The site on this bacterial ParE-like toxin domain-containing protein posed a mixed chemical problem: a binder had to cover exposed leucine and isoleucine side chains while accommodating the arginines, lysines, histidines and aspartates around them.

Target sequence: MNHFTISEFWFHYQQLPKDIRNLADKNFELLRSNPCHPSVRLKKVGNFWSARIGLLYRALAKERAEGLVWFWIGSHHHYDEIIESKE

Starting antibody Fv: VH: EVQLVESGGGLVQPGRSLRLSCTASGFTLSSYWMSWVRQAPGKGLEWVAEIESISEGGHTEYAESVKGRFTISRDDSKSIVYLQMNSLRTEDTALYYCTRGTESISAGQPLLVAIMAVWGKGTTVTVSS VL: DIQMTQSPSSVSASVGDRVTITCRASQSIGSFLNWYQQKPGKAPKLLIYAASNLESGVPSRFSGSGSGTDFTLTISSLQPEDFASYFCQQVLIYPITFGGGTKVEME

Folding the sequences together gives this model.
């Protein structure tokens, strides 16, 4: 499964605390090498795919024919707002 | 007054099951993630399980030592959190605490850090033949 | 998993002493660290969250410092009620893990 990031994702990424950015980098490397790794918790949630970044952070992707396009990363509180508001 | 009260502990033989209950009062349980933490006699603290709020999907996480045997669940309408403990082992012997964790809805919080600020008195589980 | 190593495992001290307890994480956890106090027969009590923030109602003689992998809890002038066990906790990733504890004893 291929994974892509877009500029929207990187805008949100830059808002994260440094240690969360480092954890995100590690988790995305695990996602490429072992997508079933427990630390990543890759799941389909409604029309999105979700991955965990530690306890309190999440990333979101939309599925496309060529793979997953990651468009957002942020706190679990903000994640809930996005999931409820849809796309 | 914010309070957590655990119950359901007891003496059981290895391989048996118990269900612990944690009754919450003085706050809206549905607004919080909840955890179980245990402490073996004379030992340190070990996190056991956590359940997110239902509004965030109700996802659960477990310590490796209990995964597949224990199930955390919640009934927000009754303000109760449960820990179903199956296939109990002697090493599960401990005092089990219920704790209130992360708040689901953040209103004006300046720093996002998980804490366990509210603890119950604990309920004792002894697994012995 | 992130291992939390506390030292010392116990310390003997007198009222009025400065007590320093350390906690080391096996990998960087930023400031995602809490400190708890536990008296015999009681539930743990949150003292410090996010490495250095005092929980409401905690005396100012308690302080926390550090970030990354090395953290310190300091009691500036030990009081009789401070004889207890102290635990650090990382909350960056699952599983949530505690340090092994430090028992602060009289003498």
């Amino acid at each position: 499964m291929n994974h892509f990031t877009i500029s929207e994702f990187w805008f949100h990424y830059q808002q994260l605390p440094k240690d969360i950015r480092n954890l995100a980098d590690k988790n995305f490397e695990l996602l490429r090498s072992n997508p079933c790794h427990p630390s990543v918790r890759l799941k389909k949630v409604g029309n999105f795919w979700s991955a965990r970044i530690g306890l309190l952070y999440r990333a979101l992707a939309k599925e496309r024919a060529e793979g997953l396009v990651w468009f957002w990363i942020g706190s679990h509180h903000h994640y809930d707002e996005i999931i409820e508001s849809k796309e | 007054e914010v309070q957590l009260v655990e119950s359901g502990g007891g003496l059981v033989q290895p391989g048996r099951s118990l269900r612990l209950s944690c009754t919450a009062s003085g706050f809206t349980l549905s607004s919080y993630w909840m955890s179980w933490v245990r402490q073996a006699p004379g030992k340190g603290l070990e996190w056991v399980a956590e359940i997110e709020s239902i509004s965030e999907g109700g996802h659960t996480e477990y310590a490796e030592s209990v995964k597949g045997r224990f199930t955390i669940s919640r009934d927000d309408s009754k303000s109760i959190v449960y820990l179903q403990m199956n296939s109990l082992r002697t090493e599960d012997t401990a005092l089990y605490y219920c704790t209130r964790g992360t708040e689901s809805i953040s209103a004006g919080q300046p720093l996002l850090v998980a804490i366990m600020a509210v603890w119950g008195k604990g309920t004792t589980v002894t697994v012995s033949s | 998993d992130i291992q939390m190593t506390q030292s010392p495992s116990s310390v003997s001290a007198s009222v009025g002493d400065r007590v320093t307890i350390t906690c080391r994480a096996s990998q960087s956890i930023g400031s995602f660290l809490n400190w708890y106090q536990q008296k015999p027969g009681k539930a743990p009590k949150l003292l410090i969250y996010a490495a250095s923030n005092l929980e409401s109602g905690v005396p100012s003689r308690f302080s926390g410092s550090g970030s990354g992998t090395d953290f310190t809890l300091t009691i500036s002038s030990l009081q009789p009620e401070d004889f207890a066990s102290y635990f650090c906790q990382q909350v960056l990733i699952y599983p949530i893990t505690f340090g092994g504890g430090t028992k602060v004893e009289m003498e």

All structures and effects described here were computed, and none was measured. Binder residues carry H: or L: for the heavy or light chain, numbered sequentially along each; target residues have no prefix. The parent was always the best design so far.

## Mutant 1

H:E56->T shortened a CDR-H2 glutamate that hydrogen-bonded to H76 and lay against the like-charged D80, while L:V91->M lengthened a CDR-L3 residue grazing L55. The mutant came out behind in the prediction. It had no reliable pose, so losing the reach to H76 was only a possible cause.

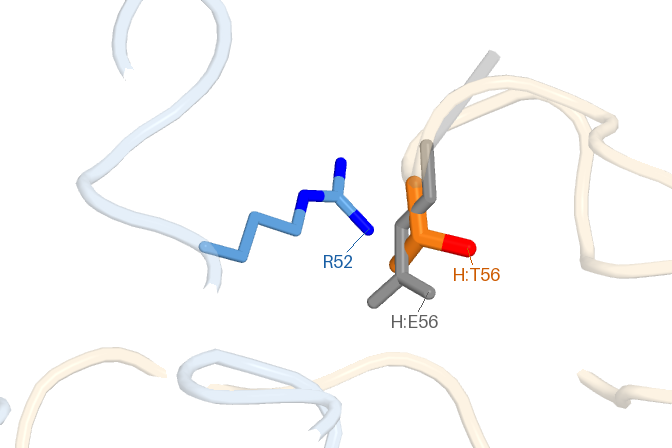
H:E56->T near R52, with the old binder overlaid on the new pose (old side chain gray, new orange, target residues blue). In every panel, a dashed line is a polar contact in that particular model; some don't hold up in repeat predictions, and the text doesn't count them.

## Mutant 2

H:E52->W replaced the CDR-H2 salt-bridge partner of R52 and R58, and L:G30->H changed a CDR-L1 glycine whose backbone bonded to D19. Predicted binding was weaker, and the placement uncertain. Tryptophan could not balance the arginines' charge, a plausible cost.

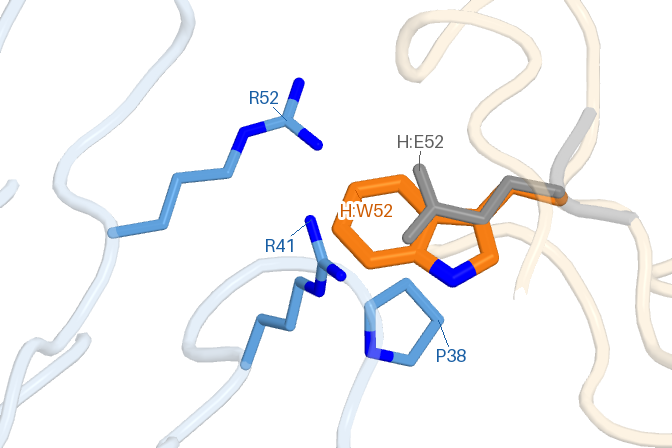
H:E52->W with P38, R41 and R52, the old binder overlaid on the new pose.

## Mutant 3

H:E56->H altered the partner of H76, and L:I93->K replaced a CDR-L3 isoleucine resting on L23 and G54. The result was a predicted loss, without dependable contacts. Both edits made the binder more positive, which may have suited this arginine-rich site poorly.

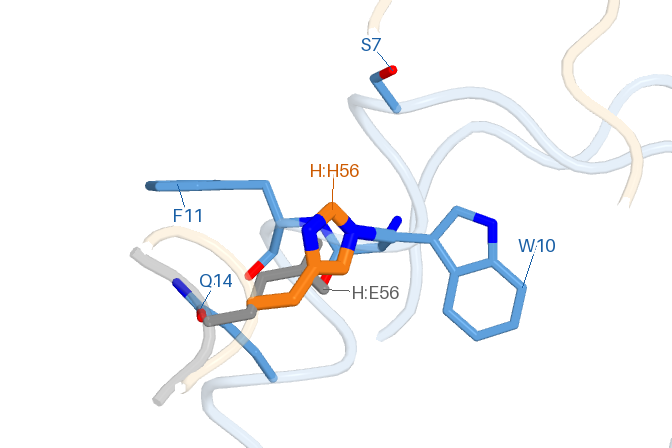
H:E56->H with S7, W10, F11 and Q14, the old binder overlaid on the new pose.

## Mutant 4

H:H59->Y exchanged a CDR-H2 histidine hydrogen-bonded to K43, and L:V91->I enlarged the valine beside L55. The prediction was essentially unchanged, and the parent was kept. Tyrosine leaned against K43, while isoleucine only brushed L55 and L56. CDR-H3 gained contacts with H76, D80 and Y57 but lost a backbone bond to H77, suggesting an even trade.

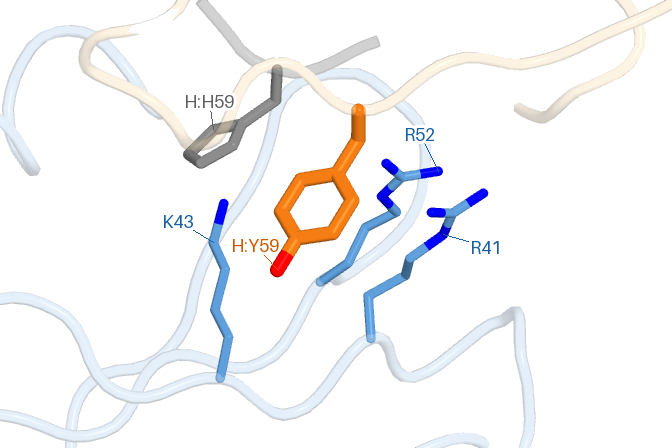
H:H59->Y with R41, K43 and R52.

## Mutant 5

H:E56->N and L:I93->Q put neutral amides in place of the glutamate at H76 and the isoleucine at L23 and G54. The modelled interface deteriorated, leaving no trustworthy pose. Every replacement of H:E56 had accompanied a loss, hinting that its charge or length mattered, although none was tested alone.

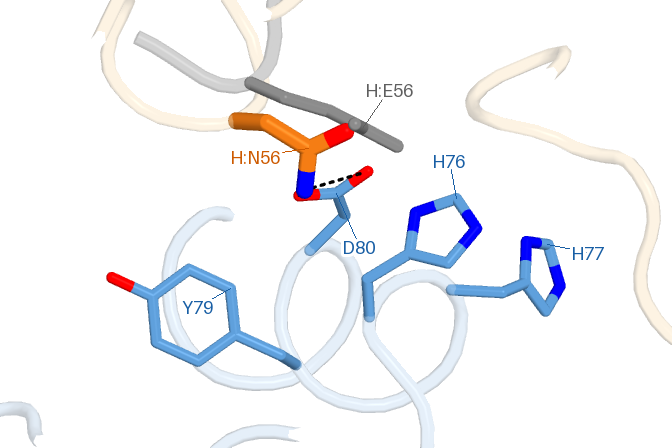
H:E56->N with H76, H77, Y79 and D80.

## Mutant 6

H:W33->D replaced the CDR-H1 ring covering L56 and H76, and L:I93->E made the neighbour of L23 and G54 acidic. This pair fell behind in the prediction. Its geometry was unresolved, but trading aromatic cover on a leucine for a small charged group was a likely penalty.

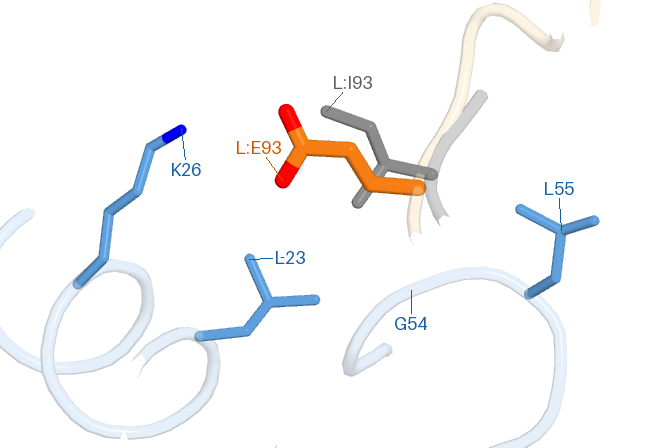
L:I93->E with L23, K26, G54 and L55.

## Mutant 7

H:S55->P changed a CDR-H2 serine that just reached D80, and H:E103->D shortened a CDR-H3 residue with a backbone hydrogen bond to H77. Predicted binding was stronger, and both edits were carried forward.

Proline settled against D80, aspartate hydrogen-bonded to H76 and H77, and H:E56 gained a salt bridge to R58. A closer fit around the histidines, perhaps with a stiffer CDR-H2, apparently outweighed the bonds lost from H:S104 to H77 and from L:S28 and L:G30 to D19.

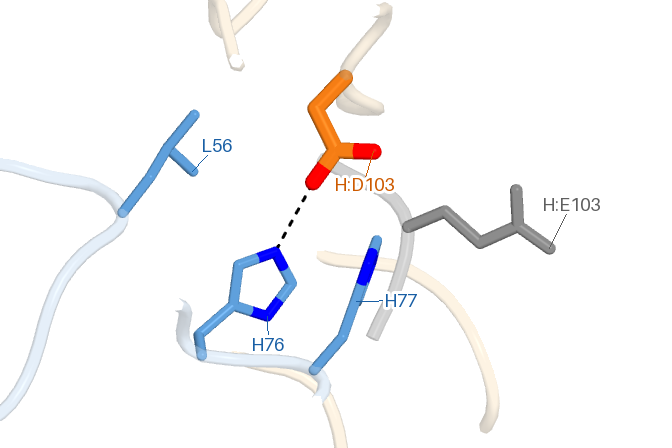
H:E103->D with L56, H76 and H77, the old binder overlaid on the new pose.

## Mutant 8

H:S53->T in CDR-H2 and H:P110->G in CDR-H3 changed residues with no persistent target contact. A predicted loss followed. The binder could not be placed reliably, and the contacts offered no explanation.

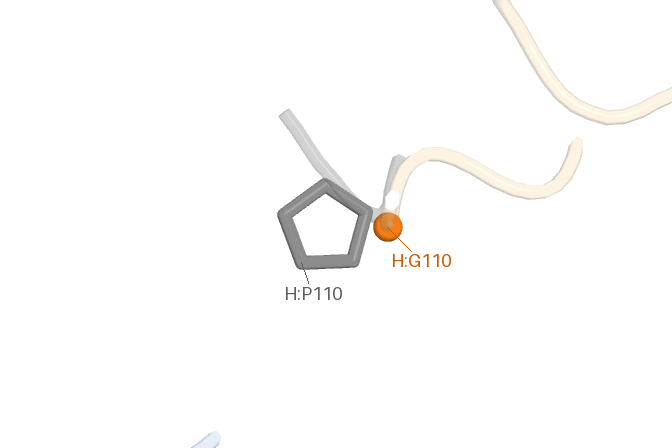
H:P110->G, with no target residue close enough to draw.

## Mutant 9

H:P110->G, at the noncontacting proline, was paired with L:L92->E, at a CDR-L3 leucine that lay on L23 and bonded backbone to backbone with L55. The mutant came out far behind in the prediction. No clear pose emerged, but a carboxylate would probably have been costly to bury against L23.

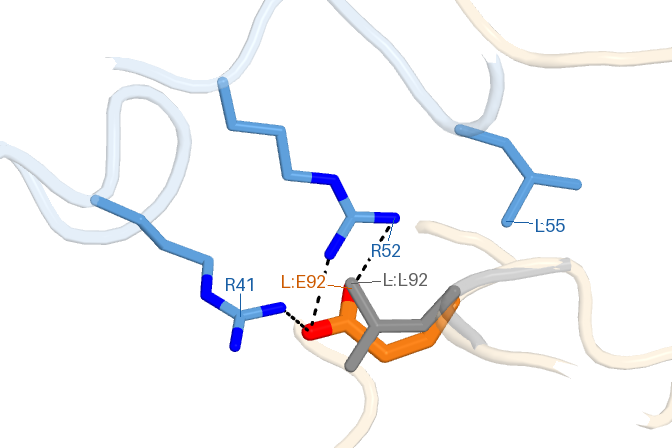
L:L92->E with R41, R52 and L55, the old binder overlaid on the new pose.

## Mutant 10

L:G30->Y added a ring where glycine skimmed D19, while L:L92->E again replaced the leucine contacting L23 and L55. Predicted binding was much weaker, with the pose in doubt. Two large losses sharing L:L92->E pointed to that edit without isolating it.

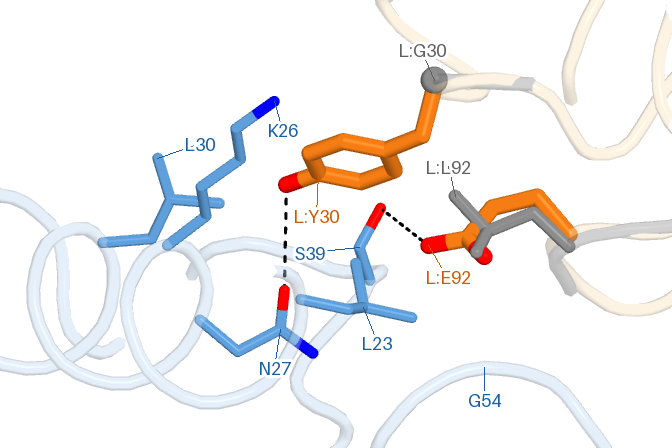
L:L92->E and L:G30->Y with target residues including L23, K26 and G54, the old binder overlaid on the new pose.

## Mutant 11

H:P55->D replaced the proline against D80, and H:L111->F enlarged a CDR-H3 leucine touching P17. The modelled interface deteriorated sharply. Repulsion from D80 or crowding by phenylalanine could have contributed, but the structure was too uncertain to tell.

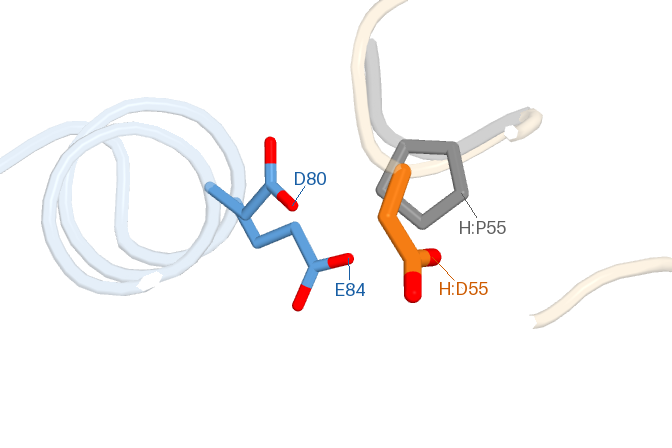
H:P55->D with D80 and E84.

## Mutant 12

L:G30->Y, at the glycine grazing D19, was combined with L:I93->E, at the isoleucine on L23. This mutant came out ahead in the prediction and became the parent.

Tyrosine lay across D19, N22 and L23, whereas glutamate only brushed S39 and L55. CDR-H3 added contacts with L56, I20 and Y57, although H:E61 lost its salt bridge to R52, and H:W33 and H:E56 eased away from H76 and D80, respectively. The ring's coverage of the helix seemed the likelier benefit. Both edits had appeared in losing pairs, so those losses probably owed more to their partners.

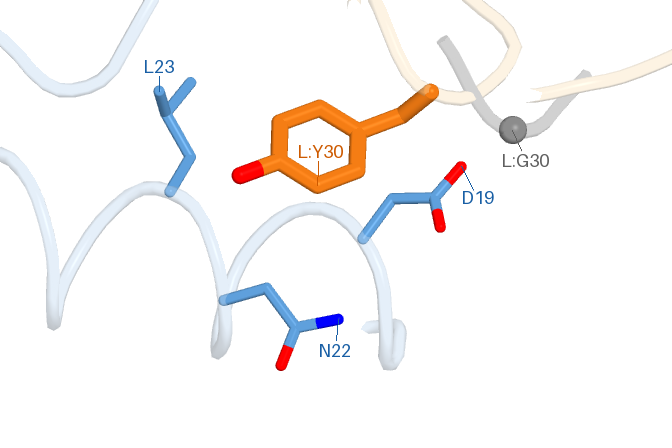
L:G30->Y with D19, N22 and L23.

## Mutant 13

H:P55->S and L:Y30->G reverted the proline on D80 and the tyrosine spanning D19, N22 and L23. Predicted binding weakened. Serine and glycine hardly reached D80 and D19, and contacts from H:L111 to I20 and L:S31 to D19 disappeared. A new salt bridge from L:E93 to K26 and contact between L:Y94 and R52 apparently did not repay the lost packing.

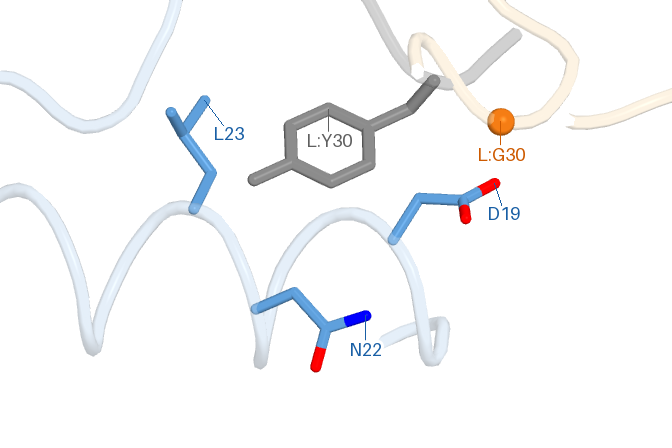
L:Y30->G with D19, N22 and L23.

## Mutant 14

H:D103->N neutralized the aspartate that touched L56 and bonded to H76 and H77, and H:L111->V shortened the leucine on P17 and I20. The predicted loss was large. Asparagine kept L56 and H76 but lost H77, valine made no lasting contact, and H:P55 came off D80. Both the carboxylate and the leucine's reach may have mattered.

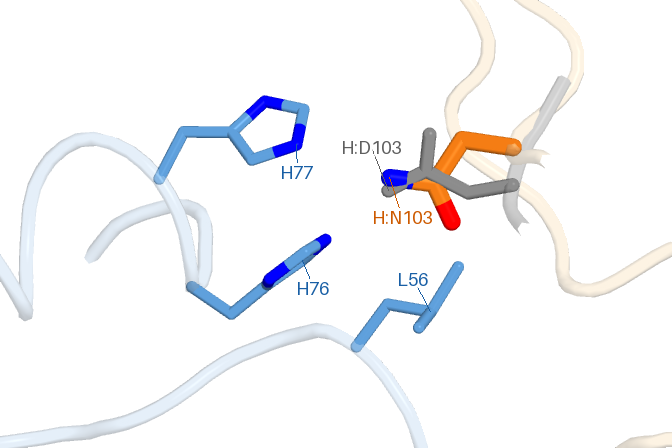
H:D103->N with L56, H76 and H77.

## Mutant 15

H:G57->D changed a CDR-H2 glycine without stable contacts, and H:P110->G removed a proline that by then grazed P17 and Y57. The modelled interface improved, and both edits were kept.

Aspartate formed a salt bridge with K43, and H:H59 moved its hydrogen bond from K43 to R41. H:G110 remained peripheral, but its neighbour H:Q109 gained hydrogen bonds to D19. Charge pairing was the simplest explanation. Loop flexibility might have helped here, although H:P110->G had also accompanied two losses.

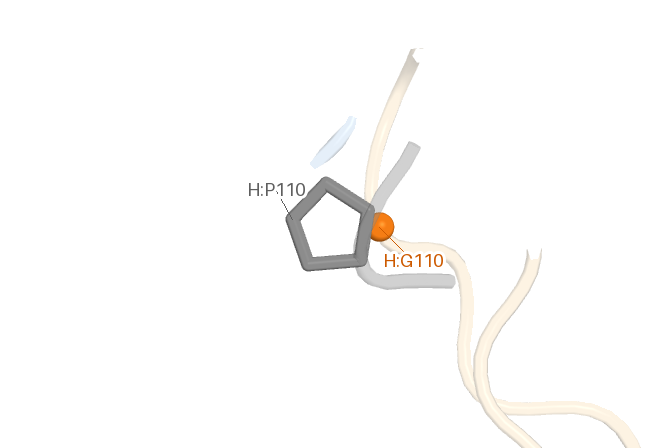
H:P110->G, with no target residue within drawing distance.

## What the predictions favored

Mutant 15 was the best design, far ahead of the start in the prediction and with a confidently modelled interface. It carried H:S55->P, H:G57->D, H:E103->D, H:P110->G, L:G30->Y and L:I93->E.

Final sequence: VH: EVQLVESGGGLVQPGRSLRLSCTASGFTLSSYWMSWVRQAPGKGLEWVAEIESIPEDGHTEYAESVKGRFTISRDDSKSIVYLQMNSLRTEDTALYYCTRGTDSISAGQGLLVAIMAVWGKGTTVTVSS VL: DIQMTQSPSSVSASVGDRVTITCRASQSIYSFLNWYQQKPGKAPKLLIYAASNLESGVPSRFSGSGSGTDFTLTISSLQPEDFASYFCQQVLEYPITFGGGTKVEME

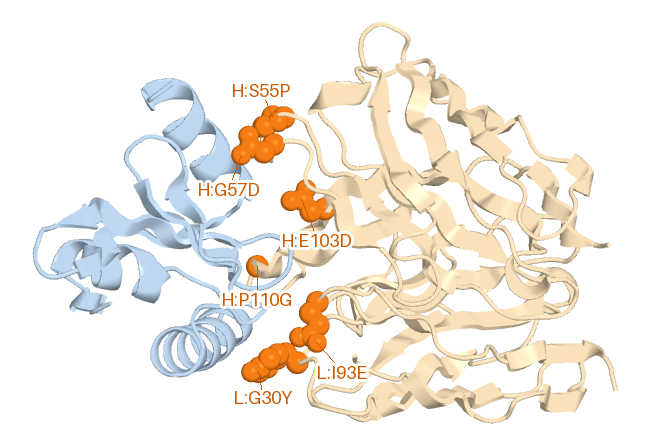
The final complex, with the target pale blue, the binder pale orange and side chains that differ from the start as orange spheres.

Because all edits came in pairs, individual preferences remained inferences. The predictions favored nonpolar cover for the target's hydrophobic residues: H:W33, H:L112 and H:A114 on L56, L:Y94 and L:I96 on L55, L:L92 on L23, and L:F32 and H:L111 on I20. An aromatic ring at L:30 and proline at H:55 extended that packing.

Around this core, they favored acids facing basic residues, with H:E52 at R52, H:E56 at R58 and H:D57 at K43, plus a short carboxylate at H:103 for H76 and H77. Glutamate was tolerated at L:93, where it finally hydrogen-bonded to S39.

The changes to avoid, on these predictions, were an acid at L:92, H:33 or H:55, removal of the acids at H:52, H:56 or H:103, and a shorter or bulkier replacement for H:L111.